Q: The target is an NTF2 domain-containing protein from Physalacriaceae.

Target sequence: MVAYEPPANASPIVQTFAAYINALGAFDSEGISANLDDEAFEFNVLPQAMATVKWKKQEYVAHLQETVFVTLNGGLSMTVHEIIEADNALAVYLQTDGMSKLGTPFNNEYVFMVRFVPSKMPGELPKIGMCKVFGNSAFSRDFRAEEEKKKEAK

Starting minibinder: SEELEEIAEELMEELEDLIEMYRKAVEDAANGDSEGEFIAAVLKFVIEMVARELREVLAQIEANS

The predicted pose of the binder on its target:
């Protein structure tokens, strides 16, 4: 598993994103939760072809625990290709690389649109208040189909 | 196969919608809207990803024919 290393002089929002994405790659629920705002956090998966569900923080973390962490084997490598930083917002193009427990490669790319809640105290890092993720829907369908075939062949 | 062709059609429709949204965001940015500039950057990444995805699906359809 390869973690994302932000630049030494990364802005506070890039530091929060790096902590979040690395916790996600490590399947670390506490690390994920630590970077998400308790009240504001909402999560969406796009594009439109997939069912669009707004998850609050608890629902999002539970979903990861019940699906991603159960299906995938031990973590995901995170390769950040590009970050565009705006005021309290990031656009991130990244790739995940991993393997399911049944031996199916999980190599997908994503665009993250992330918005932050400003820190309430000097010296505290901001937390993520919204995350929208665009993934490769064809890959996701192929991955699920292959997983289903492997389950039935058992 | 029929599933791959359905996926290609969905991706083409998504791409058309994304390009229209991108043109709107670029126009807003040209009018000095910093939110438009950020949205255009996000959409540029998404458009490039969807276009690559579509090319891969079309290549699979060709390989299966």
């Amino acid at each position: 598993m390869v973690a994302y290393e932000p630049p030494a002089n990364a802005s506070p929002i890039v530091q929060t994103f790096a902590a979040y994405i690395n916790a996600l790659g490590a399947f670390d629920s506490e690390g994920i939760s630590a970077n998400l705002d308790d009240e504001a956090f909402e999560f969406n998966v796009l594009p439109q072809a997939m069912a669009t569900v707004k998850w609050k923080k608890q629902e999002y973390v539970a979903h990861l625990q019940e699906t991603v962490f159960v299906t995938l084997n031990g973590g995901l490598s995170m390769t950040v290709h590009e970050i565009i930083e705006a005021d309290n917002a990031l656009a991130v193009y990244l790739q995940t690389d991993g393997m399911s427990k049944l031996g199916t490669p999980f190599n997908n790319e994503y665009v993250f649109m992330v918005r932050f809640v400003p820190s309430k105290m000097p010296g505290e890092l901001p937390k993520i208040g919204m995350c929208k993720v665009f993934g490769n829907s064809a890959f996701s369908r192929d991955f699920r189909a292959e997983e289903e075939k492997k389950k039935e062949a058992k | 196969s029929e599933e791959l062709e359905e996926i290609a059609e969905e991706l083409m429709e998504e791409l058309e919608d994304l390009i229209e949204m991108y043109r709107k965001a670029v126009e807003d940015a040209a009018n000095g809207d910093s939110e438009g500039e950020f949205i255009a950057a996000v959409l540029k990444f998404v458009i490039e990803m969807v276009a690559r995805e579509l090319r891969e699906v079309l290549a699979q359809i060709e390989a299966n024919s």

A: Every structure and outcome here is computed, not measured.

Q: The first variant combines E10L in the binder's first helix with I39E and F45L in its second. E10 forms a salt bridge with the target's R141, I39 grazes M113 and R115, and F45 lies against E82, I84, A91, Y93 and V111. What consequence does this have for binding?

A: Predicted binding becomes stronger, making this the reference. L10 only brushes the target's S137 and R141, E39 remains peripheral, and L45 keeps I84 and V111. Neither the salt bridge nor the large ring seems essential, but no single mutation can take the credit.

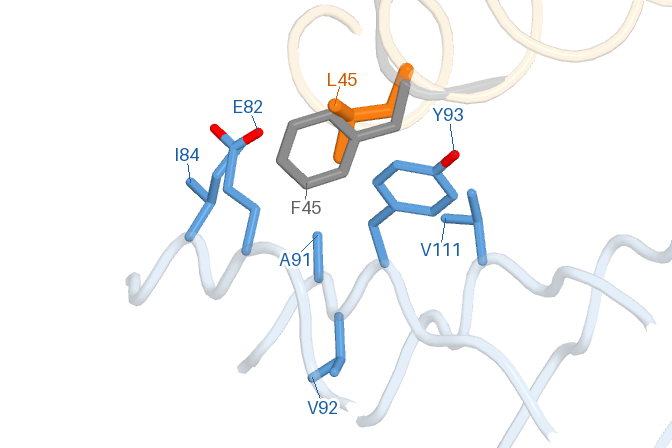
F45L near the target's I84, Y93 and V111, with the old side chain gray, the new one orange and target residues blue. Each close-up shows one of several predicted models, with close polar atoms joined by dashes; the discussion ignores those that don't recur across predictions.

Q: The binder's I7, in the first helix, now rests on the target's A138. How would I7S change engagement?

A: It strengthens modelled engagement and is kept. Serine hydrogen-bonds to the target's R141, which suggests that a small polar group suits this charged neighbor.

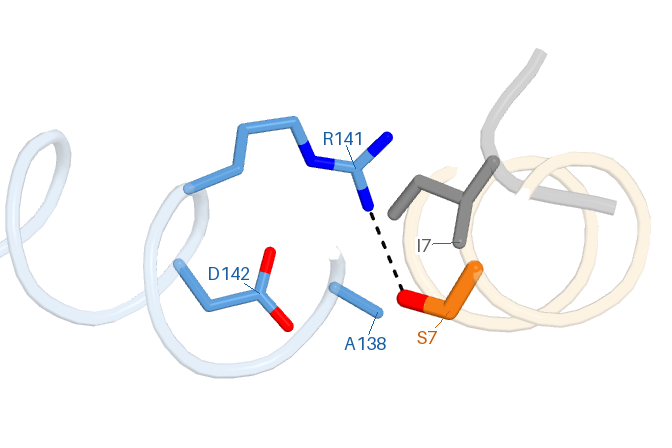
I7S beside the target's A138, R141 and D142.

Q: V42, in the binder's second helix, touches the target's M113 and F134. Would V42A compromise the hold?

A: Unlikely; the predicted hold tightens, and alanine carries forward. It retains only the target's M113, which the binder's F38 stops touching. Lost contacts don't explain a gain, though a smaller side chain may let the helix settle better.

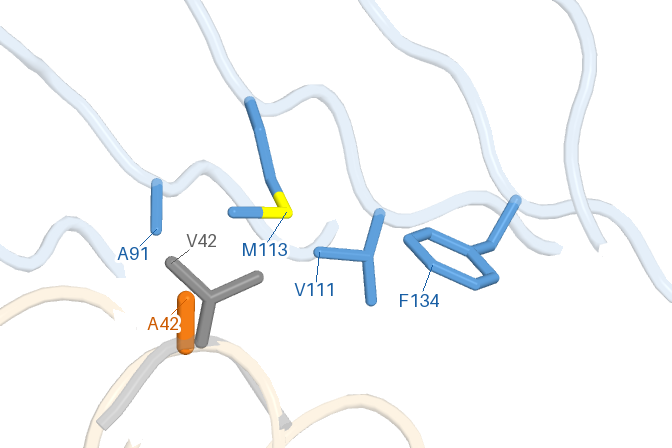
V42A with the target's V111, M113 and F134.

Q: Next come L10Y, F38M and R52K. L10 touches the target's S137. On the second helix, F38 covers the target's I84, A86, A89, L90, A91 and R115, while R52 hydrogen-bonds to Y93 and pairs with E109. What happens to binding?

A: It is predicted to become much weaker, so the reference stands. Y10 meets the target's A138 and R141, M38 trades I84 and R115 for M113, and K52 keeps the salt bridge but loses the hydrogen bond. Any of these could contribute.

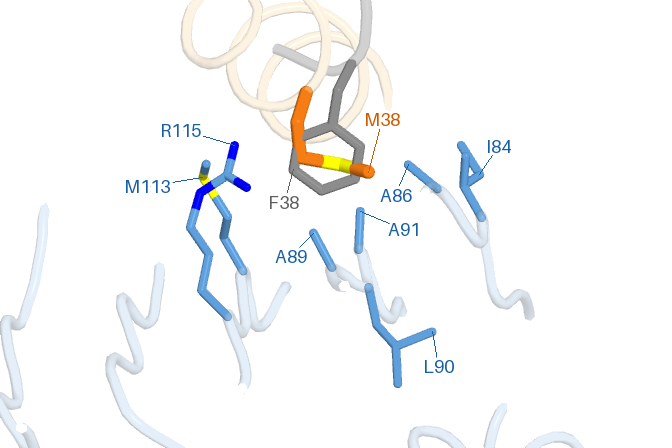
F38M among the target's I84, A86, A89, L90, A91, M113 and R115.

Q: How would F38L, A42H and E53V together affect engagement? F38 covers that same patch, A42 touches the target's M113, and E53, late in the second helix, hydrogen-bonds to the target's N136 near the negative E109.

A: Computed engagement weakens, and none is kept. The binder shifts, leaving L38 with only the target's A89, while H42 still touches M113 and V53 touches N136. Reduced coverage at 38 or crowding at 42 could be responsible.

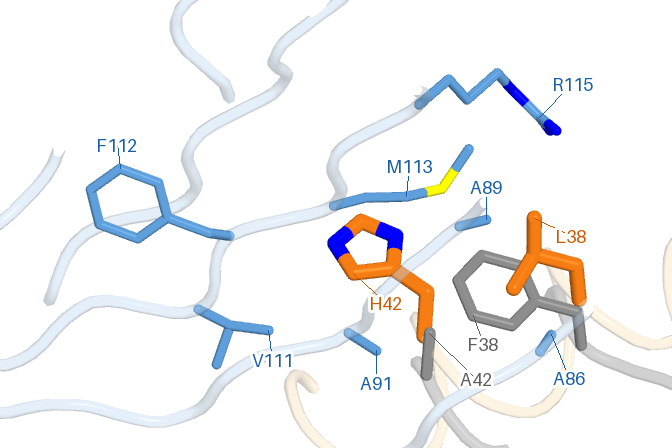
F38L and A42H near the target's A89, A91, M113 and R115.

Q: The binder's E14, in the first helix, leans on the target's P47 and hydrogen-bonds to S137. Would E14D compromise the hold?

A: Probably not; the modelled hold tightens, giving a new reference. Aspartate keeps both interactions, and the binder's L43 gains contact with the target's F134. The shorter side chain may make the same hydrogen bond with less flexibility to lose.

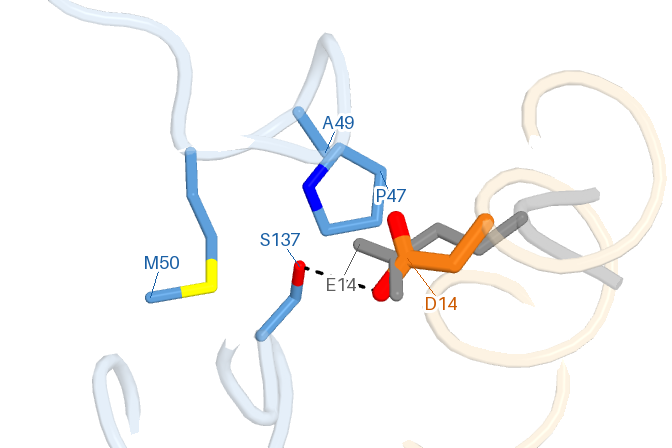
E14D beside the target's P47 and S137.

Q: What do L10M, F38I and E39D do to binding? Here L10 touches the target's S137, A138 and R141, F38 sits on A86, A89, L90, A91 and R115, and E39 forms a salt bridge with R115.

A: Expected binding becomes weaker, and the reference stays. M10 keeps its partners, and D39 keeps the salt bridge while adding the target's M113. I38 reaches the target's I84 but loses L90, A91 and R115, making the missing ring a plausible, though unisolated, cause.

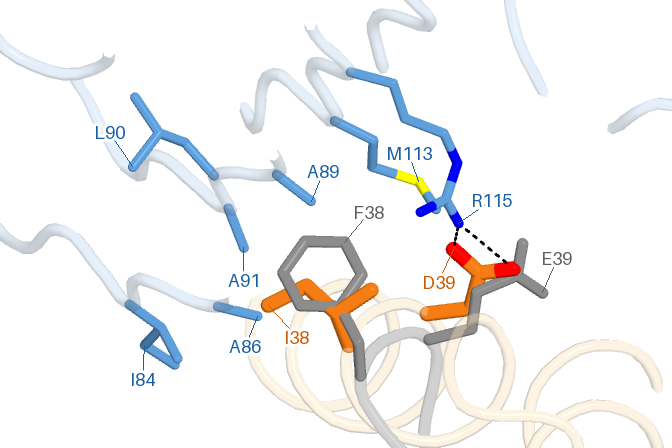
F38I and E39D with the target's I84, A86, A89, M113 and R115.

Q: L11, in the binder's first helix, rests on the target's A138, and F38 occupies its usual patch. How would L11R with F38N alter engagement?

A: Predicted engagement weakens sharply, and both are dropped. The binder cannot be placed reliably, so no new contacts can be described. Both mutations put polar groups against largely nonpolar surface, which may be the difficulty.

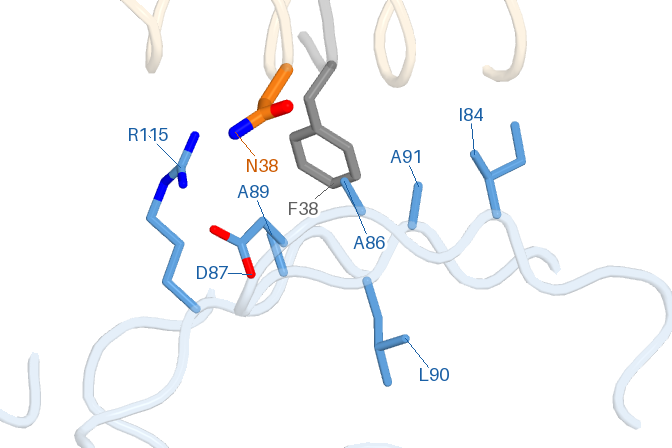
F38N with the target's A86, A89, L90, A91 and R115.

Q: Would L11W alone, replacing the leucine on the target's A138, compromise the hold?

A: Yes, severely in the prediction, so leucine stays. Tryptophan touches the target's N136 and A138, but the binder's E6 loses its salt bridge to the target's R141, and the binder's M21 and L43 leave the target's F134. The bulky ring may disturb how the helices sit.

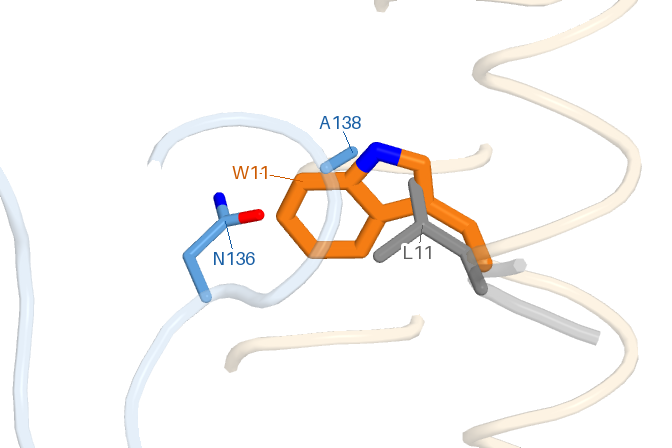
L11W beside the target's N136 and A138.

Q: Consider L11P, E35M and V46M. L11 touches the target's A138. In the second helix, E35 pairs with the target's R115, and V46 contacts V111 and F134. What follows for binding?

A: Modelled binding becomes much weaker, leaving the reference in place. P11 scarcely reaches the target's A138, M35 touches R115 without a salt bridge, and M46 adds the target's L46 and M113. Proline may distort the first helix, though the other mutations could also matter.

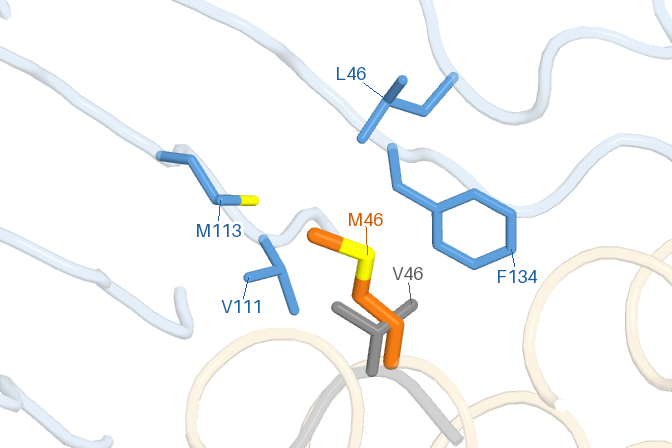
V46M among the target's L46, V111, M113 and F134.

Q: The binder's D17, in the first helix, only grazes the target's Q48. How would D17M change engagement?

A: Computed engagement is about the same, so it is not adopted. Methionine lies against the target's P47 and Q48, but extra contact at this edge apparently adds little.

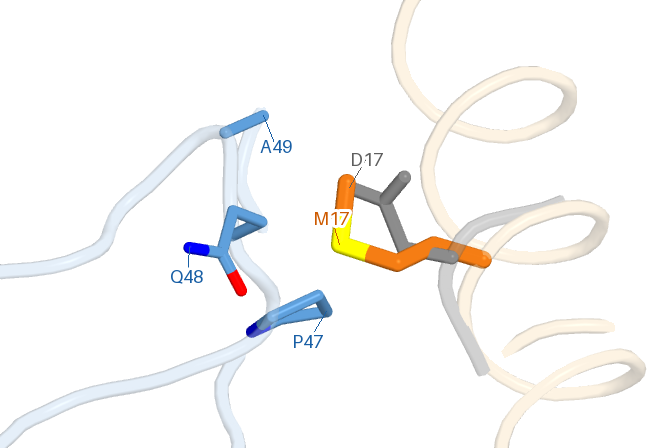
D17M near the target's P47 and Q48.

Q: D14 touches the target's P47 and hydrogen-bonds to S137. Would D14L compromise the hold?

A: Very likely; the predicted hold is far looser, and aspartate remains. Leucine still touches the target's P47 but cannot hydrogen-bond to S137, and the binder's M21 and L43 lose the target's F134. Since glutamate and aspartate both make that bond, it probably helps position the helix.

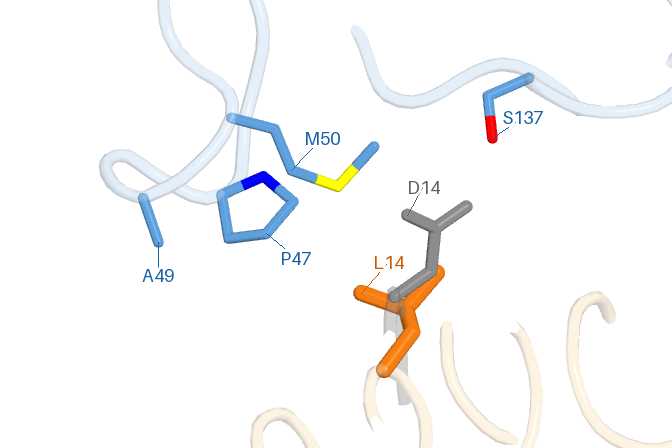
D14L beside the target's P47 and S137.

Q: L10 lies against the target's S137, A138 and R141. What consequence does L10P have?

A: Binding is expected to become much weaker, so L10 is retained. Proline keeps the target's A138 and R141, but the binder's E6 loses its salt bridge, and M21 and L43 again lose their target contact. Lacking a backbone amide hydrogen, proline probably disrupts the helix.

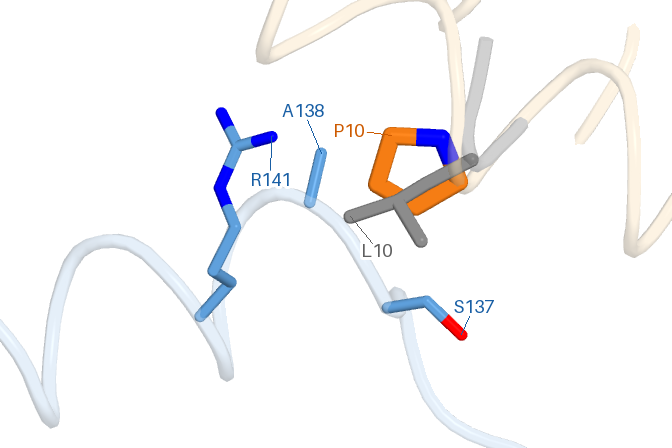
L10P with the target's S137, A138 and R141.

Q: M49, in the binder's second helix, spans the target's Y93, E109, Y110 and V111. How would M49F affect engagement?

A: It leaves modelled engagement roughly unchanged, and methionine stays. The ring keeps those partners and adds the target's G135, but the binder's R52 and E53 lose their hydrogen bonds to the target's Y93 and N136. Gains and losses may cancel.

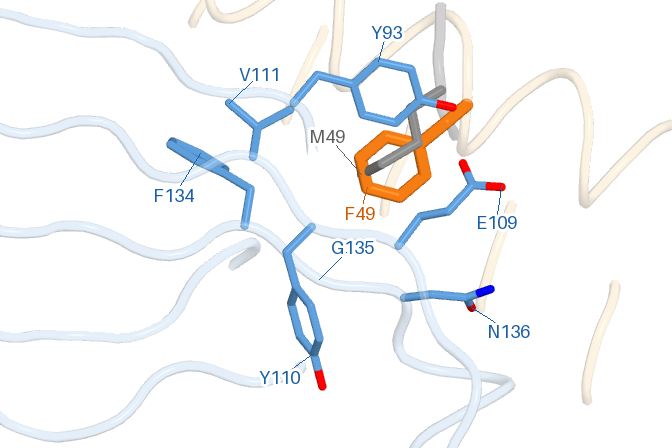
M49F against the target's Y93, E109, Y110, V111 and G135.

Q: The binder's V50, in the second helix, has no consistent target contact, while E53 hydrogen-bonds to the target's N136 and sits near E109. Would V50I with E53A compromise the hold?

A: Unlikely; the computed hold tightens, and this becomes the reference. I50 now rests on the target's N136, which A53 hardly reaches, although the binder's R52 loses its salt bridge to the target's E109. The added packing, relief of repulsion between two glutamates, or both may explain the gain.

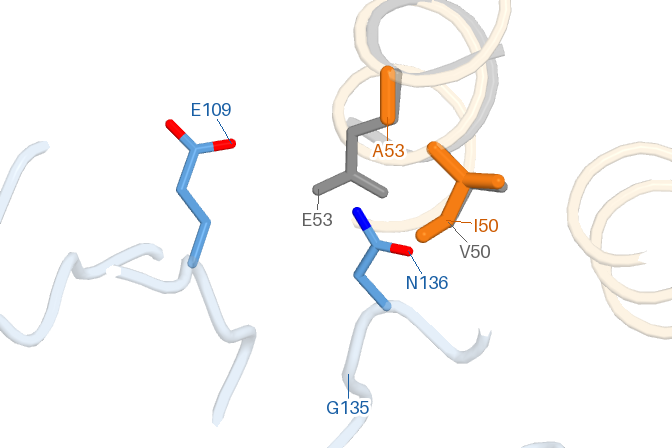
V50I and E53A near the target's E109, G135 and N136.

Q: The binder's S7 hydrogen-bonds to the target's R141. What does S7V do to binding?

A: Predicted binding becomes much weaker, so serine stays. Valine touches the target's A138 instead, as isoleucine did, and the binder's I50 loses the target's N136. Both comparisons point to a preference for a small hydrogen-bonding side chain here.

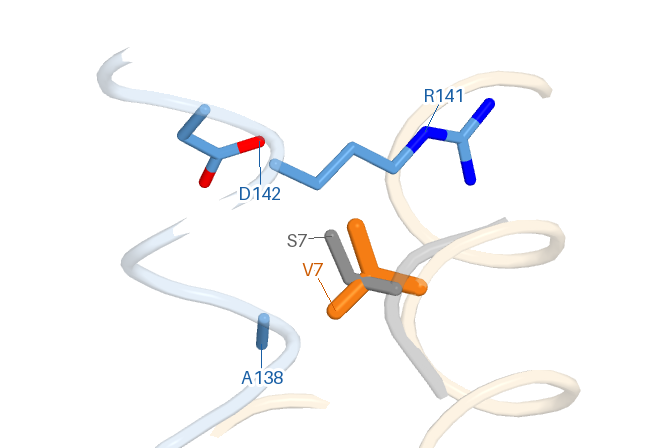
S7V beside the target's A138, R141 and D142.

Q: Which design comes out best overall?

A: The reference reached with V50I and E53A, which also carries I7S, E10L, E14D, I39E, V42A and F45L. It is predicted to bind far better than the start, with a confidently modelled interface.

Its sequence: SEELEESAELLMEDLEDLIEMYRKAVEDAANGDSEGEFEAAALKLVIEMIARALREVLAQIEANS

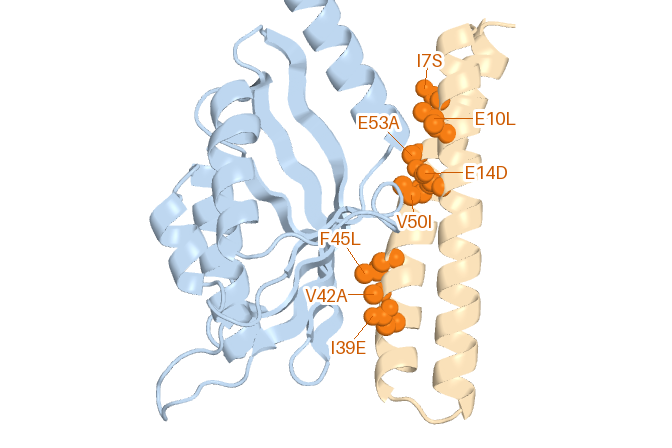
The final complex, with the target pale blue, the binder pale orange and side chains that differ from the start as orange spheres.

Q: What does this target want from a binder?

A: The predictions favor a mostly nonpolar second helix against the target's strands. The binder's F38 covers the patch from the target's I84 to A91; every variant replacing it fares worse, though always alongside other mutations. Small A42 suits the spot by the target's M113, with the binder's L45, V46, M49 and I50 continuing the packing and L18, M21 and L43 gathering on the target's F134.

Polar partners frame that surface: the binder's E6 and S7 for the target's R141, D14 for S137, E35 and E39 for R115, and R52 for Y93. Serine at 7 and aspartate at 14 have the most direct support.

The predictions favor leucine at binder positions 10 and 11, and argue against proline in that stretch, tryptophan at 11, nonpolar side chains at 7 or 14 and, less certainly, a negative charge at 53 near the target's E109. Larger nonpolar side chains at 17 or 49 bring no clear predicted benefit.